# Editing a nanobody against a Vagococcus DUF2187 protein

A tyrosine on a strand was the most distinctive residue of this site, on a DUF2187 domain-containing protein from Vagococcus. The binder was a nanobody, numbered sequentially here rather than by an antibody scheme. All structures and binding effects below are model predictions, not experimental findings.

Target sequence: MISKNKKLITGTISEIFTNIPETKQRINNAKTAVIKYEIDNQVCYSQNRINVSINSQVGDSIEIYYEIDNVTKVYKKIL

Starting nanobody: EVQLVESGGGLVQAGGSLRLSCVASGISIISNVMAWYRQPPGNERDWVATIMNENTSYADSVKGRFTVSRDNAKNTLYLQMNSLEPEDTATYYCWDNKHQIWGQGTLVTVSS

Structure prediction before any mutation:
């Protein structure tokens, strides 16, 4: 497997989404978010959403990795 | 009204070239992170190329064949596609990162 080159950055939660909008069987379903971050003074928003805690709020800081070659593709920092 | 409109798609023989355009209206794309994606028939949308200021990056499958560029005066993003292969057949979409909006897409069909 060829690993993509990634870089660690601190961003902020820009928008939060509920994963299961058409069913209301559980109030505390997993949340996903779009992350805002800056690369060389250029504002970026993640193209994909990542899982965030149920207690997360818009404006919270979060550490992420972004792909060097596809800078709007992000991953949650694990560990 | 805010929109991105792609054009320049069509039918082309393998080895040929096309230039796609994405004209933005209702927003400025100056200094925005912009990208091209493509959706092959029956598949998911795949990343093709990104432009951030003067920096460009490309999916491995298109490096050396495709070039993304931008004309700020015309508020237009371009994708020059050379040495086209049948596997490049897809609907191509432009995307504005700042506004999180997609164009309608333009179909590119590459025949052997």
């Amino acid at each position: 497997m060829i690993s993509k080159n990634k870089k660690l950055i601190t961003g902020t939660i820009s928008e939060i989404f509920t994963n299961i909008p058409e069913t209301k069987q559980r109030i505390n379903n997993a949340k996903t978010a779009v992350i805002k971050y800056e690369i060389d003074n250029q504002v970026c928003y993640s193209q994909n959403r990542i899982n965030v805690s149920i207690n997360s709020q818009v404006g919270d800081s979060i550490e992420i990795y972004y792909e060097i070659d596809n800078v709007t593709k992000v991953y949650k920092k694990i560990l | 009204e805010v929109q991105l409109v792609e054009s320049g798609g069509g039918l082309v023989q393998a080895g040929g070239s096309l230039r796609l355009s994405c004209v933005a209206s209702g927003i400025s794309i100056i200094s925005n992170v912009m990208a091209w994606y493509r959706q092959p028939p029956g598949n998911e949308r795949d990343w093709v190329a990104t432009i951030m200021n003067e920096n460009t990056s490309y999916a491995d499958s298109v490096k050396g064949r495709f070039t993304v560029s931008r004309d700020n005066a015309k508020n237009t993003l371009y994708l020059q596609m050379n040495s086209l292969e049948p596997e490049d057949t897809a609907t191509y979409y432009c995307w504005d990162n700042k506004h999180q909006i997609w164009g309608q897409g333009t179909l590119v069909t590459v025949s052997s």

At the start, CDR3 lay against that tyrosine, target Y45, and nearby Q47 and T72. CDR1 and CDR2 met target Q42, while CDR2 and the framework reached the loop carrying target D69 and N70. Each candidate was built on the best design so far, the incumbent, and compared with it.

## CDR1 and CDR3 along the Q42–Q47 stretch

Q100L, in CDR3, likely made the nanobody a looser binder than the incumbent. The glutamine had only grazed target Y45 and S46, yet with leucine the complex could not be modelled reliably. Such faint contacts left the result unexplained.

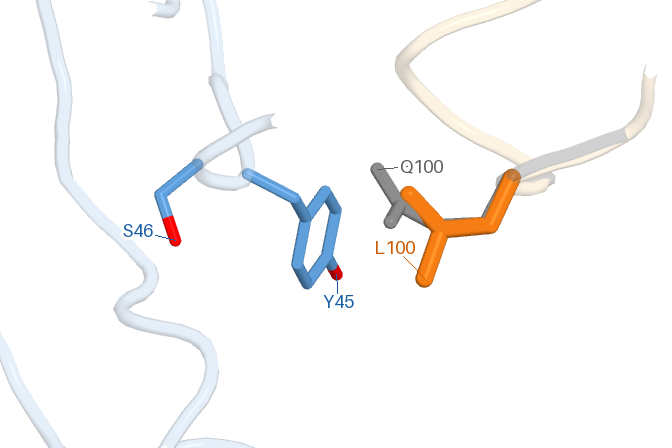
Q100L laid onto the earlier pose near target Y45 and S46, with the old side chain gray, the new one orange and target residues blue. Here and below, any dashes link polar atoms that lie close in one sampled model; the text goes by what most predictions agree on, which may be fewer bonds.

The S31R edit in CDR1 was predicted to be neutral for binding. Serine and arginine both made a backbone hydrogen bond to target Q42, an interaction that needs no particular side chain.

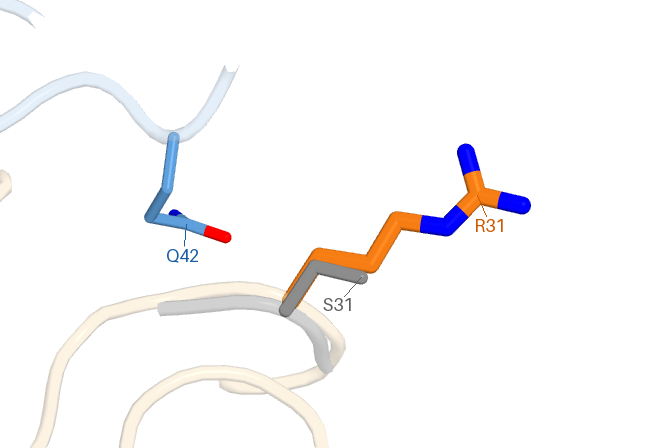
S31R beside target Q42.

When S28P in CDR1 and K98R in CDR3 were introduced together, predicted binding weakened. Position 28 had no lasting target contact either way, and arginine brushed target Y45 as lightly as lysine had. Around target Q42, binder S31 and V33 lost their contacts while N32 and N53 gained some. Proline may have reshaped CDR1, but neither edit was tested alone.

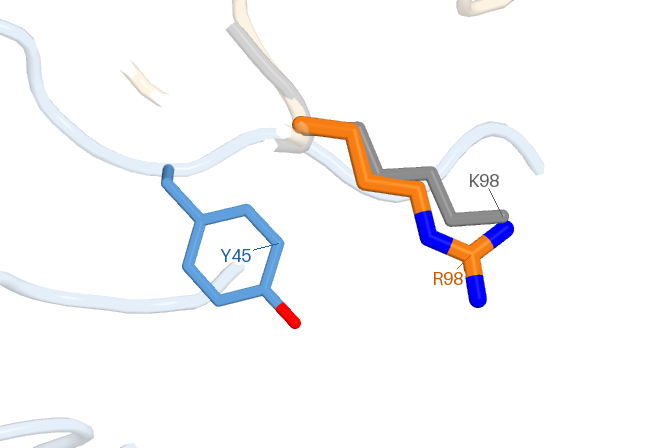
K98R beside target Y45.

The binder bearing N97S, in CDR3, outperformed the incumbent in the predictions and replaced it. Serine kept the hydrogen bond to the backbone of target Y45 but gave up asparagine's packing against Y45 and T72. Binder V33 shifted from target Q42 to C44, W95 gained target S46, and W102 reached target Q47, although binder S31 and Y37 lost hydrogen bonds. The smaller side chain plausibly let its neighbours settle closer to the target.

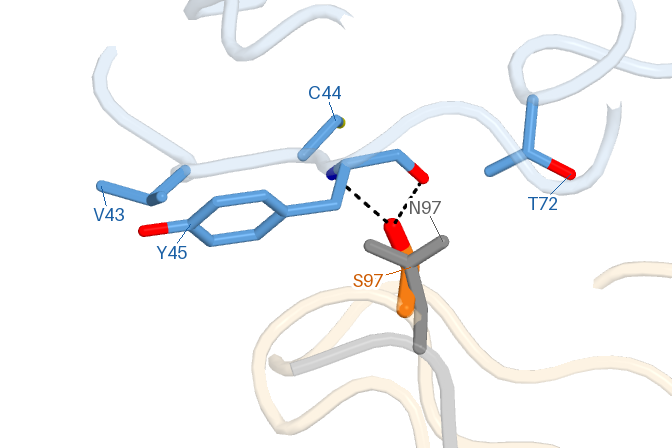
N97S among target V43, C44, Y45 and T72.

## CDR2, the D69 loop and the Q42–Y45 strand

Relative to the incumbent, T50K in CDR2 made the predicted interaction much weaker. Threonine had sat just within reach of target D69, N70 and V71, and lysine left no dependable binding arrangement. A nearby aspartate might seem to invite a positive charge, but there was perhaps too little room for so long a side chain.

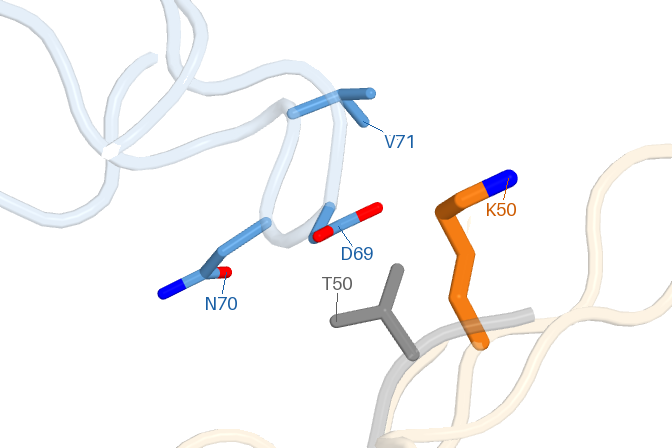
T50K near target D69, N70 and V71.

Modelled engagement of the target by the S31Y candidate stayed about the same. Serine now only skimmed target Q42, and the much larger tyrosine did no more, suggesting a tolerant position at the rim.

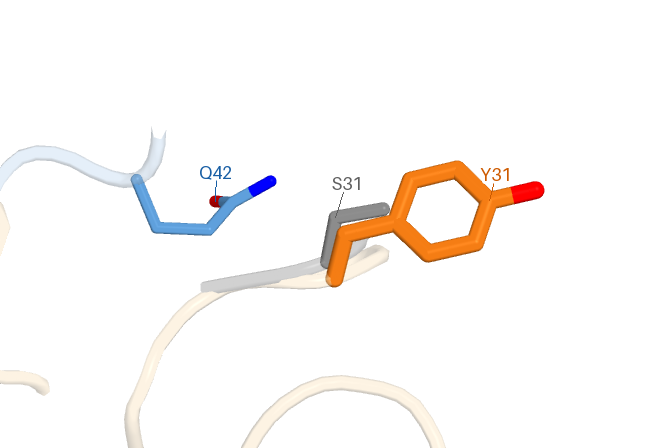
S31Y beside target Q42.

S97P with K98L likely made the nanobody a looser binder. Proline lacks serine's hydroxyl, but it formed a backbone-to-backbone hydrogen bond with target Y45 and touched T72. Leucine rested against target V43, which lysine had hardly reached. Binder S31, V33 and Y37 gained hydrogen bonds, while W95 lost target S46 and T72. Displacing that tryptophan may have outweighed the gains, though the edits could not be separated.

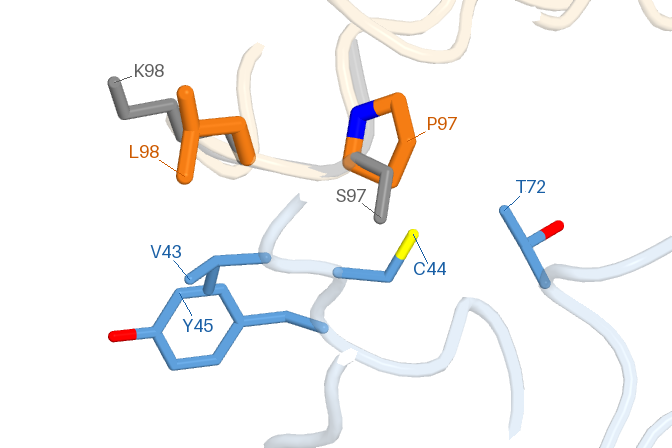
S97P and K98L near target V43, C44, Y45 and T72.

The pairing of N53T in CDR2 with Q100Y hurt predicted binding. Threonine hydrogen-bonded to target Q42, which asparagine had only brushed, and binder V33 regained contact there. Tyrosine kept glutamine's packing against target Y45 and added V34. These apparent gains did not explain the decline.

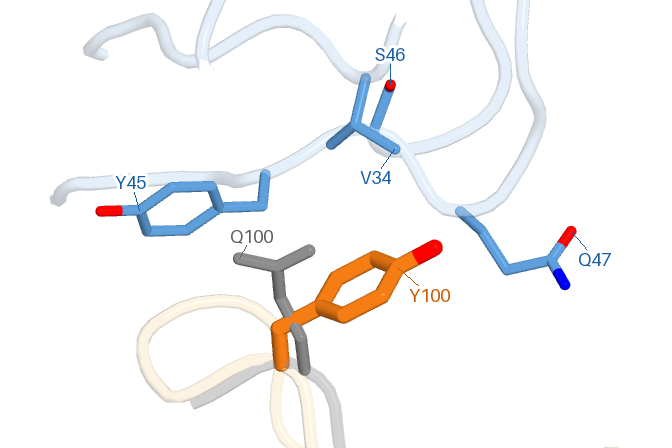
Q100Y near target V34, Y45, S46 and Q47.

With S57G in CDR2 and S97I introduced, predicted binding weakened sharply, and no trustworthy complex emerged. Binder S57 had leaned on target D69 and hydrogen-bonded to its backbone, while S97 had bonded to the backbone of target Y45. Glycine removes a side chain and isoleucine adds branched, nonpolar bulk, so either could have undone an anchor.

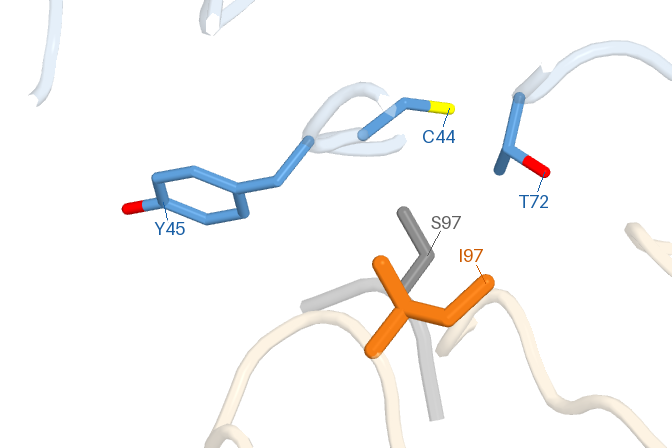
S97I near target C44, Y45 and T72.

The binder bearing Q100K was predicted to perform like the incumbent, so the edit was not kept. Lysine preserved the packing against target Y45 and added a salt bridge to target E15. Binder Y37 gained hydrogen bonds to target Q47, N70 and T72, while W95 lost target S46. Charged groups must shed water to pair, which may be why the bridge brought no net benefit.

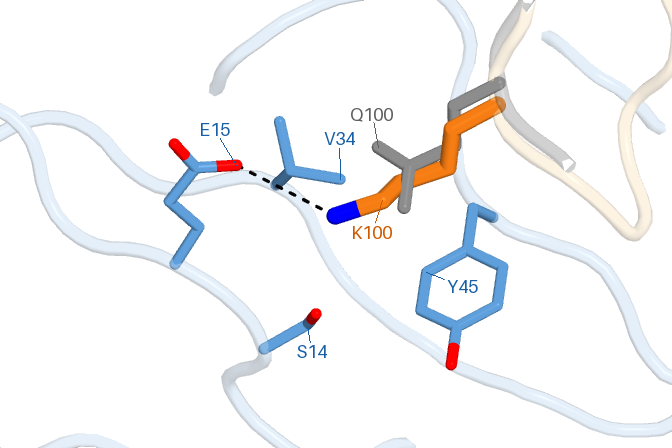
Q100K near target S14, E15, V34 and Y45.

Relative to the incumbent, S31N with M52S in CDR2 made the predicted interaction neither stronger nor weaker. Asparagine made fuller contact with target Q42. Position 52 traded methionine's hydrophobic packing against target I39 and V71 for a hydrogen bond to D40, and binder V33 picked up target I39. The gains and losses may simply have balanced.

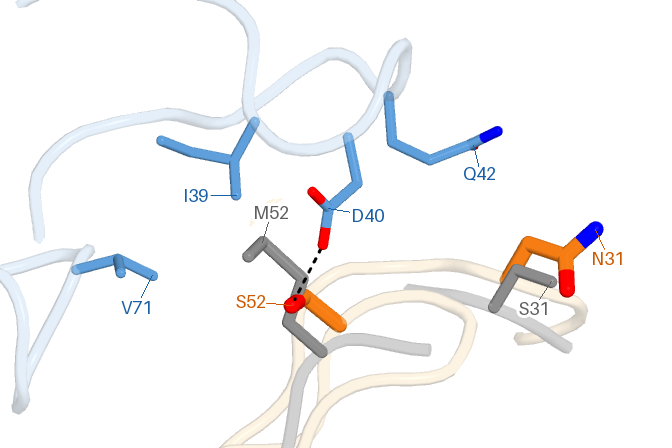
M52S and S31N near target I39, D40, Q42 and V71.

## The D40 loop and the surroundings of Y45

Predicted engagement by the candidate carrying N55K in CDR2 and K98R intensified greatly, and it became the incumbent with both edits. Asparagine had made no persistent contact, whereas lysine formed a salt bridge with target D40. At position 98, lysine had skimmed target V43 and Y45, but arginine lay against Y45 and hydrogen-bonded to it, as suits a flat, polar guanidinium group. Binder M52 gained target Q42, and Q100 moved from target Y45 to V34 and the backbone of S46. K98R had also appeared in an earlier, weaker pair, and neither edit could claim this gain alone.

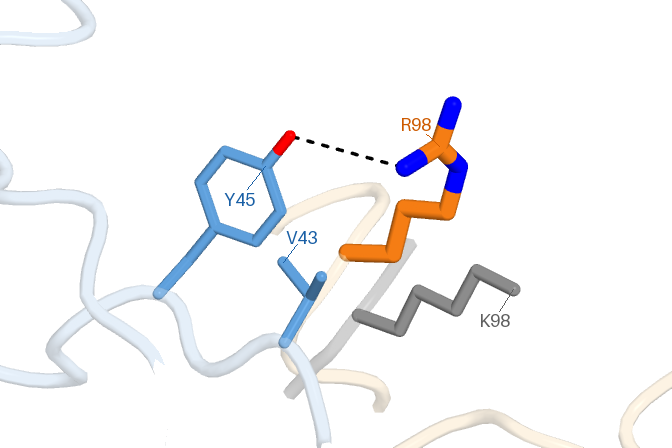
K98R beside target V43 and Y45.

S57D with S97P likely made the nanobody a far looser binder. The serines had hydrogen-bonded to the backbone at target D69 and Y45, and without them the model found no convincing arrangement. Aspartate might have been repelled by target D69, and proline might have constrained CDR3, but their effects were not isolated.

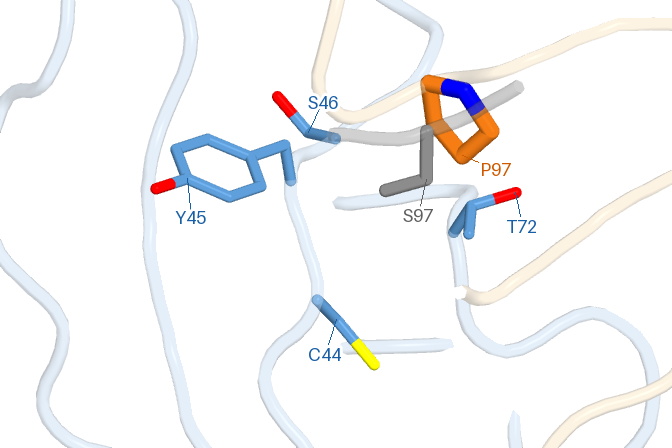
S97P laid onto the earlier pose near target C44, Y45, S46 and T72.

The S97T edit hurt predicted binding severely. Threonine kept the hydrogen bond to the backbone of target Y45 and added contact with C44 and T72. However, binder W95 lost target S46, R98 shifted its packing from target Y45 to V43, and M52 moved from target Q42 to V71, while Q100 returned to target Y45. Just an extra methyl group seemed enough to disturb the neighbours, consistent with a tight space here.

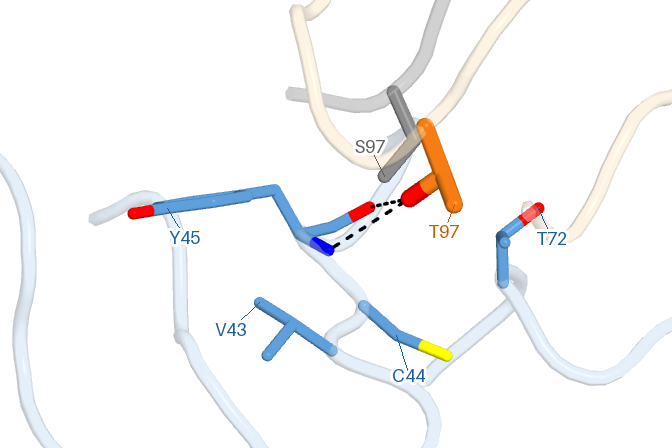
S97T among target V43, C44, Y45 and T72.

When S31F and R98I were introduced, predicted binding stayed about the same, and the incumbent stood. Phenylalanine made a backbone hydrogen bond to target Q42, which serine had merely grazed. Isoleucine still lay against target Y45 but lacked arginine's hydrogen bond. That bond therefore looked dispensable, unless S31F compensated.

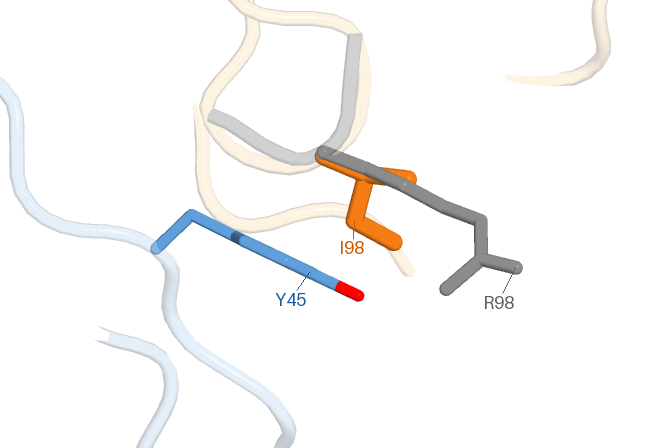
R98I beside target Y45.

The binder bearing M52N and S97F fell far short of the incumbent in the predictions, with no reliable placement on the target. Methionine had covered target I39 and Q42, and serine had bonded to the backbone of target Y45. A phenyl ring in that tight space was the likelier cause, since an earlier candidate had tolerated a polar residue at 52, but this pair could not settle it.

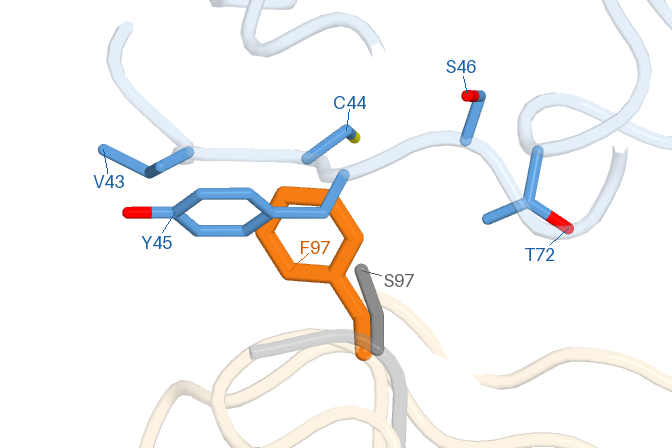
S97F laid onto the earlier pose near target V43, C44, Y45, S46 and T72.

## The whole interface

The best design carried N55K, N97S and K98R. It was predicted to bind far better than the start, with a confidently modelled interface.

Final nanobody: EVQLVESGGGLVQAGGSLRLSCVASGISIISNVMAWYRQPPGNERDWVATIMNEKTSYADSVKGRFTVSRDNAKNTLYLQMNSLEPEDTATYYCWDSRHQIWGQGTLVTVSS

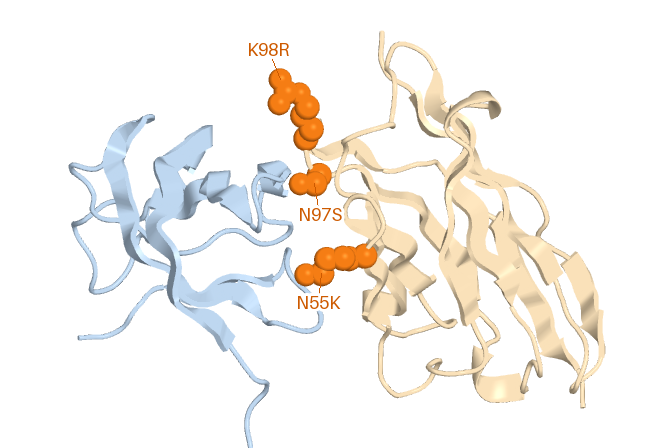
The final complex, with the target pale blue, the binder pale orange and side chains that differ from the start shown as orange spheres.

The predictions favored a small polar residue at binder position 97, bonded to the backbone of target Y45. Serine beat asparagine and threonine, and every candidate with proline, isoleucine or phenylalanine there fared worse, though always alongside another edit. They also favored K55 opposite target D40 together with R98 against target Y45, where isoleucine was tolerated in a pair.

The remaining interface rested on binder W95, Y37 and W102 around target Q47, W47 and S57 at the D69 loop, V33 at C44, and M52 and N53 near Q42. The aromatics were never varied, and S57 changed only in much weaker pairs, so keeping them was the cautious choice. Position 31 accepted varied side chains, and position 100 suited polar glutamine or lysine. The predictions argued against leucine at 100, lysine at 50 and, most consistently, anything bulkier than serine at 97.